The target is a 4-fold beta flower domain-containing protein from the Bacteroidota/Chlorobiota group.

Target sequence: MSRYEIRGQELYDQHRRKIATTRGQAIYDSENQRVAFIRGDDLFDTEERRMATLRGSDIYDAESIKVGSLSDVQDAIKGAAVGVMDVALWYCFVR

Starting nanobody, numbered sequentially along the chain: QVQLVETGGGLVQAGGSLRLSCAASGSLSSFFLVGWFRQAPGKEREFVATINRNGGDTYYADSVKGRFTISRDNGKNMVYLQMHSLKPEDTAIYYCAAVKINVGPSAEWFSYWGQGTQVTVSS

Modelled complex:
Amino acid sequence: MSRYEIRGQELYDQHRRKIATTRGQAIYDSENQRVAFIRGDDLFDTEERRMATLRGSDIYDAESIKVGSLSDVQDAIKGAAVGVMDVALWYCFVR
Amino acid sequence: QVQLVETGGGLVQAGGSLRLSCAASGSLSSFFLVGWFRQAPGKEREFVATINRNGGDTYYADSVKGRFTISRDNGKNMVYLQMHSLKPEDTAIYYCAAVKINVGPSAEWFSYWGQGTQVTVSS
Repeated sequence: MSRYEIRGQELYDQHRRKIATTRGQAIYDSENQRVAFIRGDDLFDTEERRMATLRGSDIYDAESIKVGSLSDVQDAIKGAAVGVMDVALWYCFVR
Repeated sequence: QVQLVETGGGLVQAGGSLRLSCAASGSLSSFFLVGWFRQAPGKEREFVATINRNGGDTYYADSVKGRFTISRDNGKNMVYLQMHSLKPEDTAIYYCAAVKINVGPSAEWFSYWGQGTQVTVSS
């Protein structure tokens, strides 16, 4: 089964197209537009509104509803680790 | 800079059907979510439907489930809202909206907006 894949600072979709890159704490789309960033365990949009947070192994949205876990991230993305940037890429482009 | 333009609004009798279209001036495939919101006079803009980039995940407000169907055609840069069994309560300005990343179904998360098209459902 084809999966999303993280290679270094790049996220690829199931068709091997680069759909995101990361630089520092910032996340860029396939058109090199900054679309999000992380700070601590939190994911923010470009207006600094919190979109999601990682608490332990659980991922919550802005309304504190659980939307997934680290195992969901790792199941969906080859090369994903347990860090908040991997969660952010999953939240923004995969789930 | 992408522009979104809605068409297909109009006056329709209760129980009728209407199909809204949204044309994107750029590449629609660059948006993770596209959707429809609506605003009746004196009310806040409310969520109607969203559809993700792949077209597989759709989400609907409870008030429209089973009556409305969202679809997208990335090749034609079009988003559609097929509306059936229309009620006077569906009367509103309908807005096409889009965002580059996956977000919740609230208007404040969406970055790109059309000008809206009026839908009026008479009893």

All structures and binding effects here are computed rather than measured, so they may be mistaken.

## Round 1: Phe32

Mutating Phe32 to Ile is predicted to leave affinity about the same. This CDR1 position rests against target Phe93 with either side chain, which suggests that the hydrophobic contact doesn't require an aromatic ring. The starting design remains the current lead.

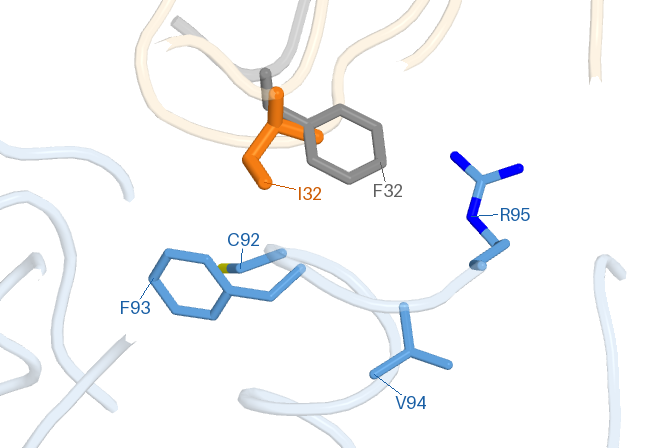
Phe32 to Ile beside target Cys92 through Arg95, with the old side chain gray, the new one orange and target residues blue. Each close-up shows one of several predicted models, with close polar atoms joined by dashes; some don't hold up in repeat predictions, and the text doesn't count them.

## Round 2: Asp57

With Asp57 mutated to Ser, modelled engagement of the target is essentially unchanged. The CDR2 aspartate only grazes target Arg95 and serine makes no lasting contact, so the charge seems to contribute little. The mutation isn't kept.

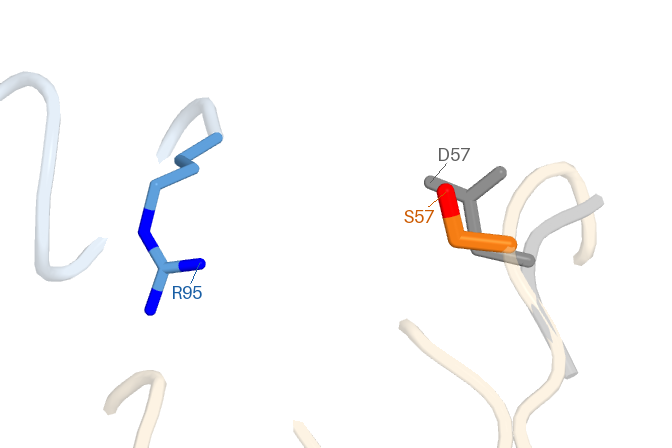
Asp57 to Ser, shown with target Arg95.

## Round 3: Lys100

Predicted binding strength for Lys100 to Thr is far below that of the current lead. This CDR3 lysine forms salt bridges with target Asp29 and Glu31 and lies against target Val35. With threonine, the nanobody can't be placed reliably, probably because a short, neutral side chain cannot serve that acidic patch. Lys100 stays.

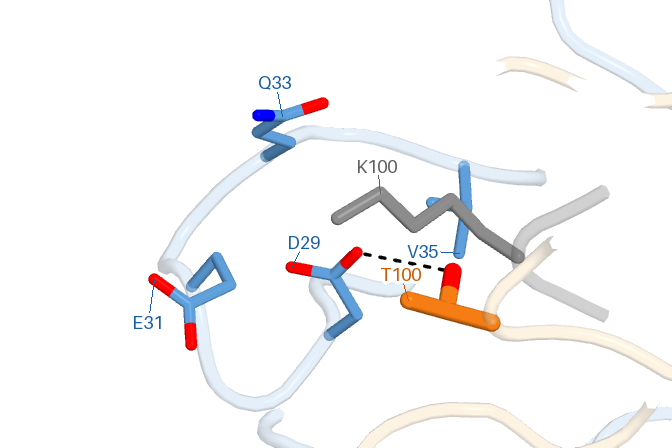
Lys100 to Thr, with target Asp29, Glu31, Gln33 and Val35.

## Round 4: Phe32, Lys100 and Asn102

For Phe32 to Leu, Lys100 to Leu and Asn102 to Tyr together, the computed change in binding is a large decrease. No dependable arrangement emerges, and the set is dropped. Leu100 cannot form the lysine's salt bridges, while Tyr102 adds bulk where the CDR3 asparagine fits against target Cys92 and Arg95. Either could be responsible.

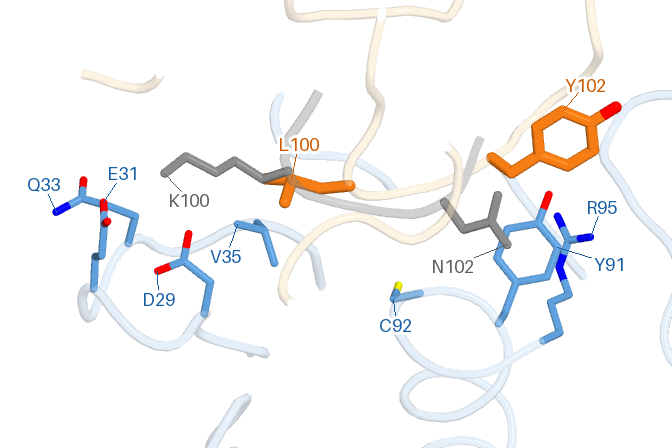
Lys100 to Leu and Asn102 to Tyr, with target Asp29, Glu31, Cys92 and Arg95.

## Round 5: Glu108

The Glu108 to Lys variant behaves as an improved binder in the prediction. This CDR3 residue hydrogen bonds to target Arg49 through its own backbone both before and after, so the contacts don't explain the gain. The variant becomes the current lead.

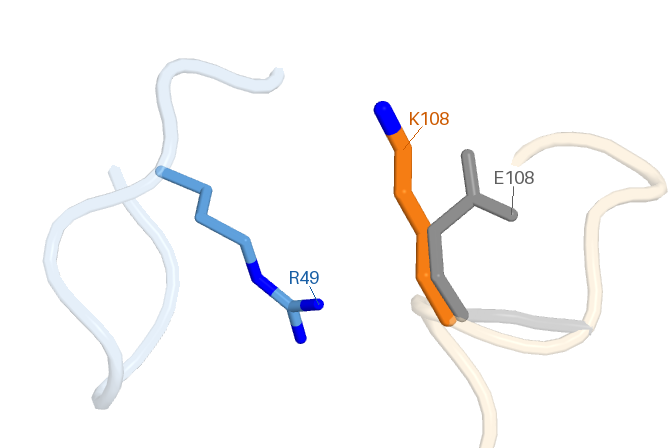
Glu108 to Lys beside target Arg49.

## Round 6: Gly55

Changing Gly55 to Arg is expected to have little effect on affinity. The CDR2 glycine has no persistent partner, whereas arginine brushes target Val94 and Arg95, and binder Asn54 picks up a hydrogen bond to target Tyr4. These additions apparently count for little, and the lead keeps glycine.

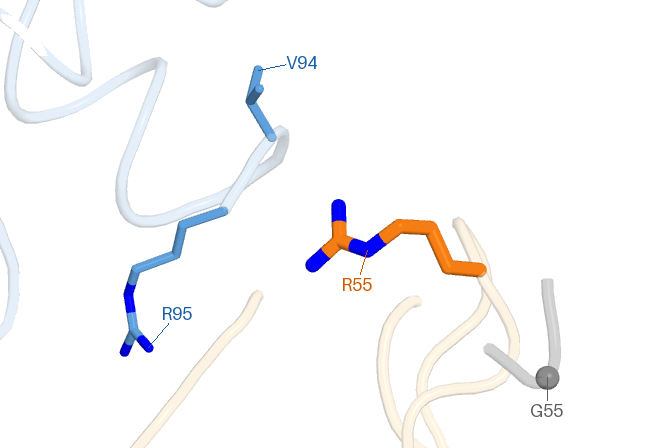
Gly55 to Arg near target Val94 and Arg95, with the old binder overlaid on the new pose.

## Round 7: Ser30, Trp109 and Tyr112

With Ser30 to Ile, Trp109 to Leu and Tyr112 to Phe, predicted engagement falls sharply. In the lead, Ser30 in CDR1 skims target Glu31. In CDR3, Trp109 covers target Asp45, Arg49 and Met51, and Tyr112 hydrogen bonds to target Gln33. The variant gives up both the broad indole ring and the tyrosine hydroxyl, and has no convincing placement. All three mutations are discarded.

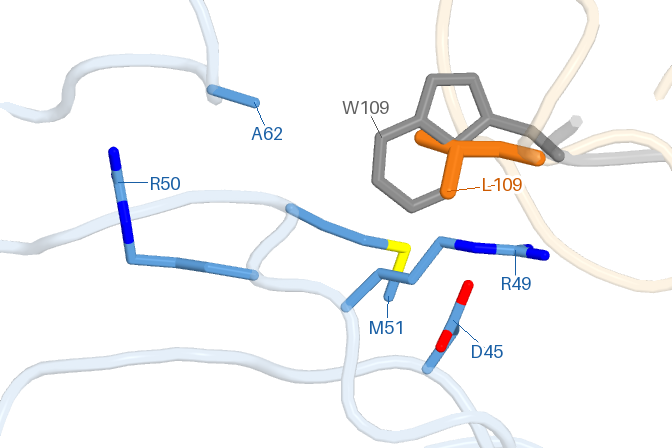
Trp109 to Leu, with target Asp45, Arg49 and Met51.

## Round 8: Ser30, Ile101 and Asn102

Binding for the combination of Ser30 to Pro, Ile101 to Thr and Asn102 to Tyr is modelled as far weaker than the lead's. The binding mode becomes uncertain, and the lead stands. Binder Ile101, in CDR3, normally nestles among target Val35, Met51, Cys92 and Phe93. A smaller, polar threonine should suit that greasy patch poorly, although its effect can't be separated from the other two.

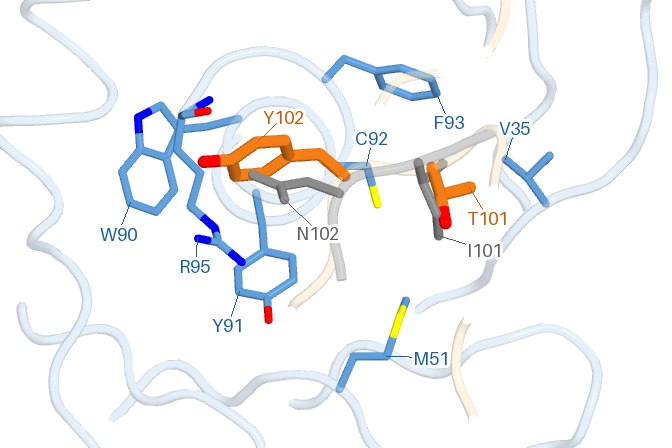
Ile101 to Thr and Asn102 to Tyr, overlaid on the earlier pose with target Val35, Met51, Cys92 and Phe93.

## Round 9: Trp109

The computed effect of Trp109 to Leu alone is a large loss of binding. Again there is no trustworthy pose, so this mutation would suffice to account for round 7. Leucine is hydrophobic but probably too small to span target Asp45, Arg49 and Met51 as the flat indole does. Trp109 stays.

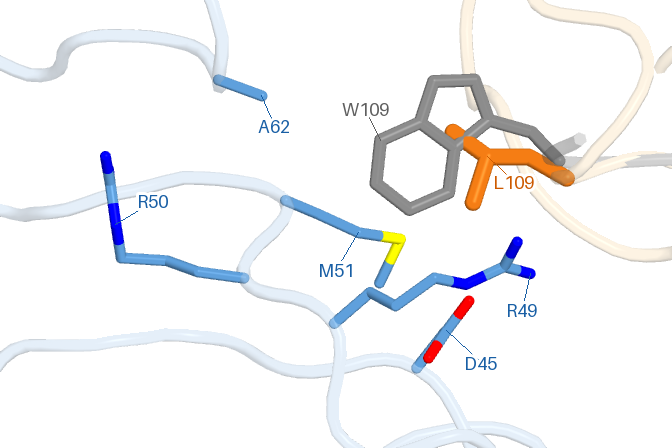
Trp109 to Leu, overlaid on the earlier pose with target Asp45, Arg49 and Met51.

## Round 10: Gly104

The Gly104 to Asn variant comes out as a better predicted binder. Glycine makes no stable contact from this spot in CDR3, while asparagine hydrogen bonds to target Asp61. An amide is a good donor for a carboxylate, which plausibly explains the gain. Asn104 joins Lys108 in the current lead.

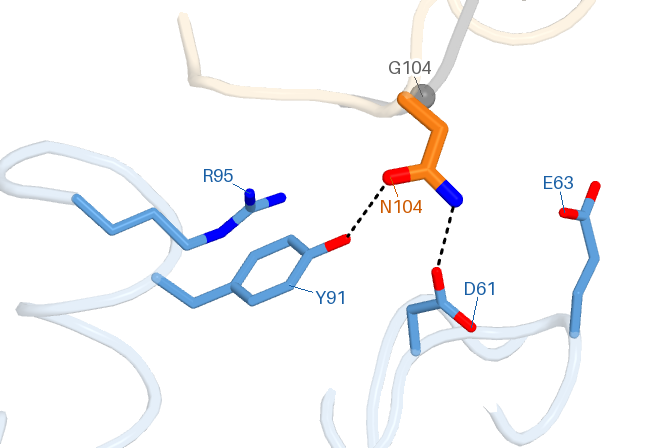
Gly104 to Asn, with target Asp61, Glu63, Tyr91 and Arg95.

## Round 11: Asn102

Introducing Asn102 to Tyr by itself is predicted to cut affinity severely. The asparagine pairs backbone to backbone with target Cys92, lies against Cys92 and Arg95, and hydrogen bonds to the backbone of the latter. Tyrosine leaves no well-defined complex, perhaps because its ring doesn't fit, and isn't kept. It may also have been enough to cause the losses in rounds 4 and 8.

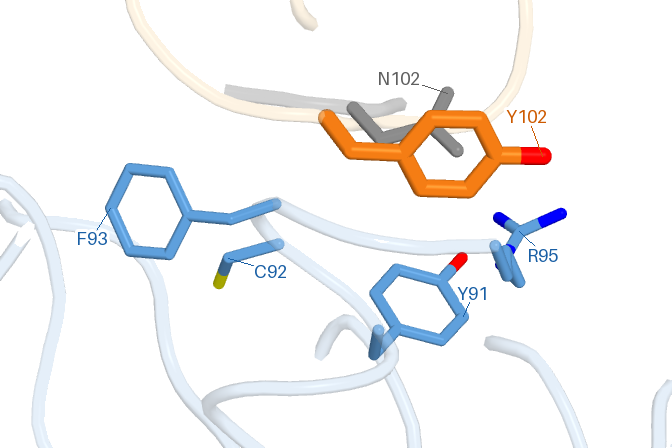
Asn102 to Tyr, overlaid on the earlier pose with target Tyr91, Cys92, Phe93 and Arg95.

## Round 12: Gly55, Val99 and Asn102

With Gly55 to Arg, Val99 to Ala and Asn102 to Leu, modelled engagement strengthens, and all three enter the current lead. Leu102 gives up the hydrogen bond to target Arg95 but keeps the backbone pairing with Cys92 and extends its packing to target Phe93 and Val94. Elsewhere, binder Phe32 reaches target Ile19, and binder Arg53 forms a salt bridge with target Asp13, despite nearing the target's like-charged Arg17.

Neither position 55 nor 99 holds a steady contact before or after, and Arg55 was neutral in round 6. Leucine's fit to the hydrophobic helix end is therefore the likeliest cause, though it isn't isolated and Ala99 could act on the loop's shape.

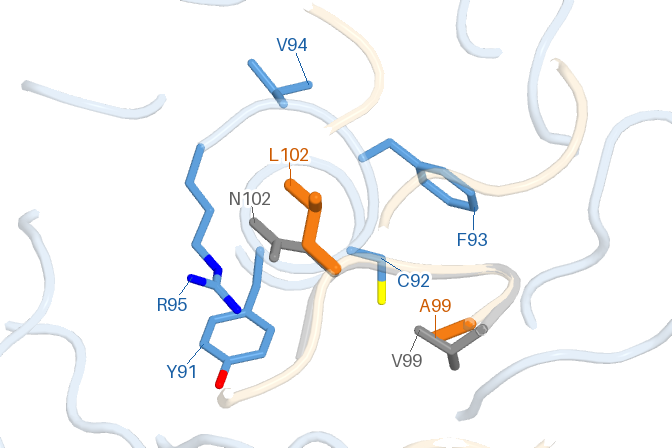
Asn102 to Leu and Val99 to Ala, with target Tyr91 through Arg95.

## Round 13: Ser30, Leu102 and Val103

After Ser30 to Pro, Leu102 to Phe and Val103 to Ala, predicted binding is much weaker than for the current lead. Phe102 retains the backbone bond to target Cys92 but trades target Phe93 and Val94 for Tyr91. Ala103 loses a faint touch on target Arg95, and the contacts that binder Phe32 and Arg53 just gained disappear.

New packing of Pro30 on target Glu31 and binder Lys100 on target Val35 doesn't compensate, so the set is dropped. Together with round 11, this suggests that aromatic rings fit poorly at 102.

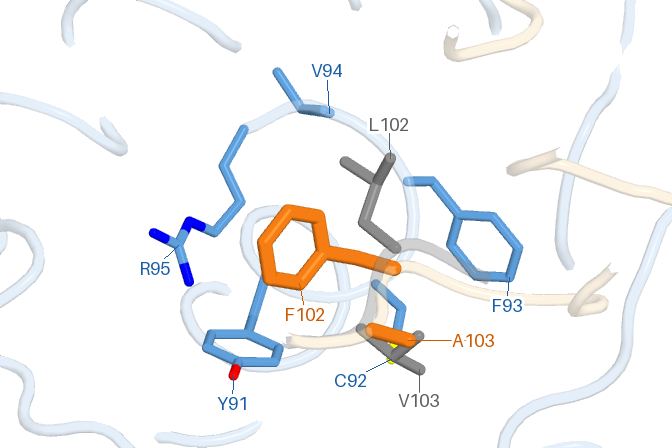
Leu102 to Phe and Val103 to Ala, with target Tyr91 through Arg95.

## Round 14: Ser30

For Ser30 to Arg, the computed change in binding is negligible. A glancing contact with target Glu31 becomes a salt bridge, binder Arg55 bonds to the backbone of target Arg95, and binder Lys100 leans on target Val35. Since Lys100 already pairs with Glu31, another positive partner may add little. Ser30 stays.

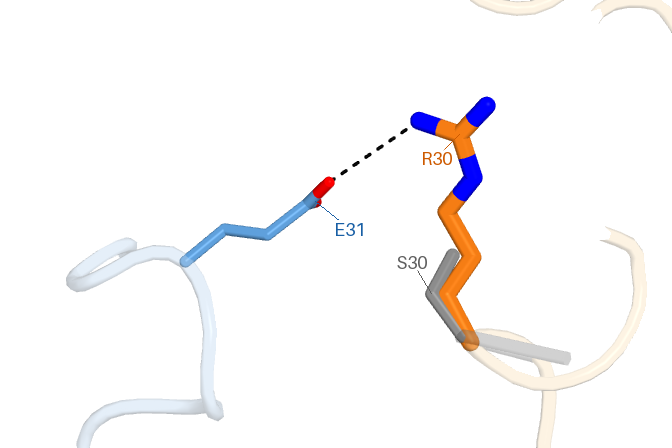
Ser30 to Arg beside target Glu31.

## Round 15: Ser30, Leu102 and Lys108

The variant with Ser30 to Arg, Leu102 to Asn and Lys108 to Glu is modelled as a poorer binder. Arg30 again pairs with target Glu31, and Glu108 keeps the backbone bond to target Arg49. However, Asn102 packs only against target Cys92, and the contacts with target Ile19 and Asp13 vanish. Arg30 was neutral alone, so the two reversions are the likely cause, in unknown proportion. The lead is unchanged.

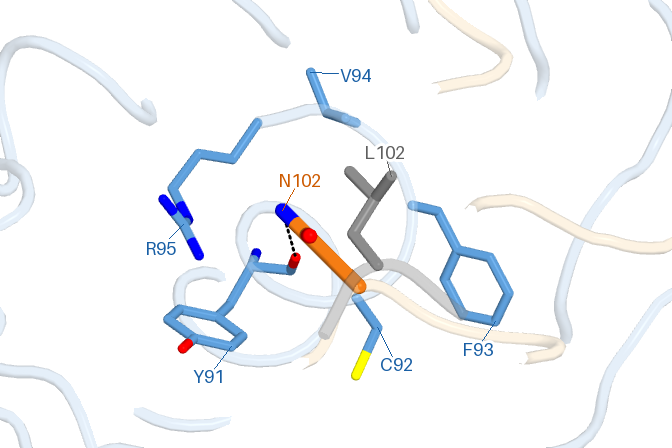
Leu102 to Asn, with target Tyr91 through Arg95.

## Round 16: Phe32, Arg53 and Trp109

Combining Phe32 to Leu, Arg53 to Tyr and Trp109 to Met is expected to reduce affinity greatly. Leu32 holds target Phe93 but loses Ile19, and Tyr53 in CDR2 forfeits the salt bridge to target Asp13. Met109 merely skims target Asp45 and Arg49, where tryptophan covered Arg49, Met51 and Ala62.

Binder Asn104 also loses its hydrogen bonds to target Asp61 and Tyr91, and new ones from binder Asn54 and Arg55 don't make up the difference. Round 9 makes the missing tryptophan a strong suspect. Nothing is carried forward.

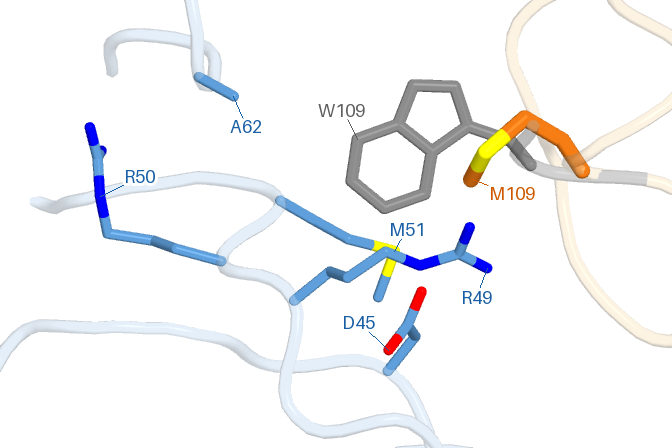
Trp109 to Met, with target Asp45, Arg49, Met51 and Ala62.

## Round 17: Lys100, Ile101 and Trp109

With Lys100 to Tyr, Ile101 to Met and Trp109 to Ile, predicted engagement drops steeply. No credible binding mode remains, and the lead stands. The variant removes both the charge facing target Asp29 and Glu31 and the ring over target Arg49 and Met51. Losing either was costly before, so this says little about Met101.

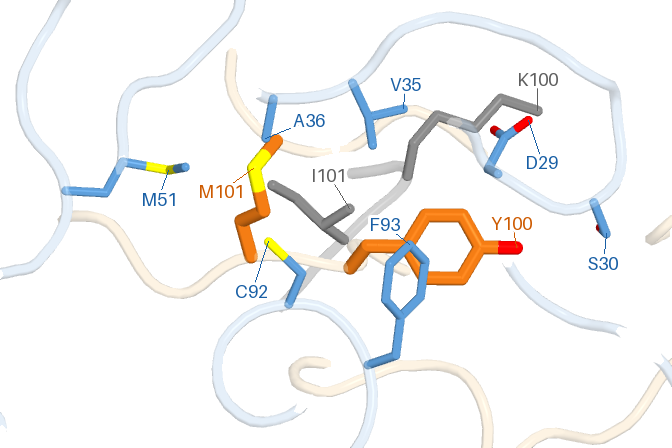
Ile101 to Met and Lys100 to Tyr, with target Asp29, Val35, Met51 and Phe93.

## Round 18: Leu102, Asn104 and Phe110

Computed binding strength for Leu102 to Asn, Asn104 to Glu and Phe110 to Tyr is lower than for the current lead. Asn102 regains its bond to the backbone of target Arg95 but no longer packs against Phe93 through Arg95, and the contacts with target Ile19 and Asp13 go again.

Glu104 keeps a hydrogen bond to target Tyr91 and forms a salt bridge with Arg95, yet puts negative charge beside target Asp61. Position 110 has no steady contact either way. Lost packing and charge repulsion could both contribute, and the set isn't kept.

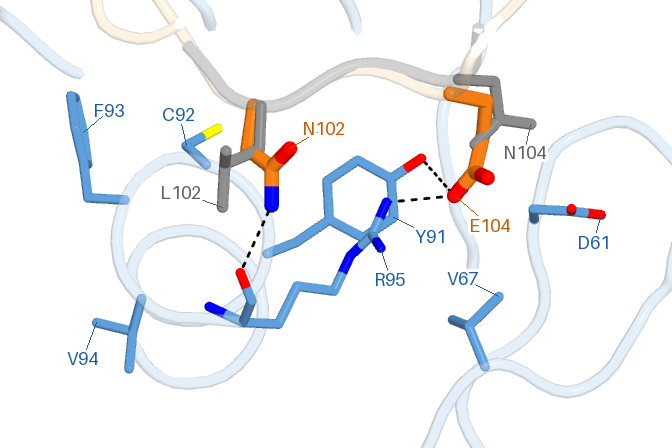
Leu102 to Asn and Asn104 to Glu, with target Asp61 and Tyr91 through Arg95.

## The final design and what the target favors

The best design is the round 12 lead, predicted to bind far better than the start. It carries Gly55 to Arg, Val99 to Ala, Asn102 to Leu, Gly104 to Asn and Glu108 to Lys, and its interface is modelled with confidence.

Final sequence: QVQLVETGGGLVQAGGSLRLSCAASGSLSSFFLVGWFRQAPGKEREFVATINRNRGDTYYADSVKGRFTISRDNGKNMVYLQMHSLKPEDTAIYYCAAAKILVNPSAKWFSYWGQGTQVTVSS

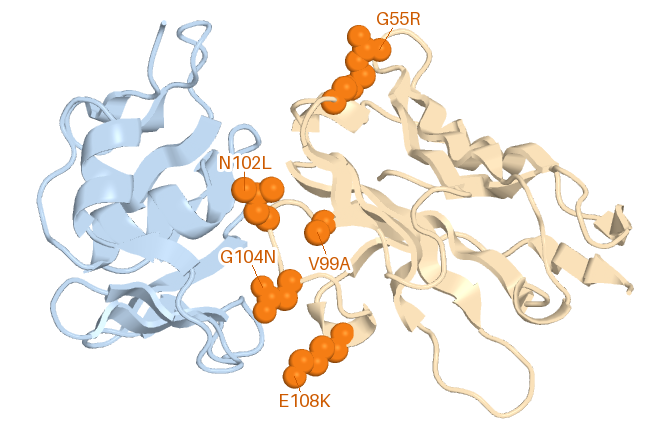
The final complex, with the target pale blue, the binder pale orange and side chains that differ from the start as orange spheres.

The predictions favor an interface carried by CDR3. The clearest needs are a long, positive side chain at 100 for target Asp29 and Glu31, and tryptophan at 109 across target Arg49, Met51 and Ala62. A neutral hydrogen bond donor at 104 suits target Asp61, and lysine beats glutamate at 108 for reasons the contacts don't reveal.

Aliphatic residues appear to suit the hydrophobic surface around target Cys92 and Phe93, although the support for binder Ile101 and Leu102 comes from contacts and combined mutations. Outside CDR3, binder Phe32 and Arg53 add supporting contacts.

The predictions argue against a neutral residue at 100, an aromatic ring at 102, a smaller side chain at 109 and, less certainly, an acid at 104. Extra contacts from arginine at 30 or 55 bring no predicted gain on their own.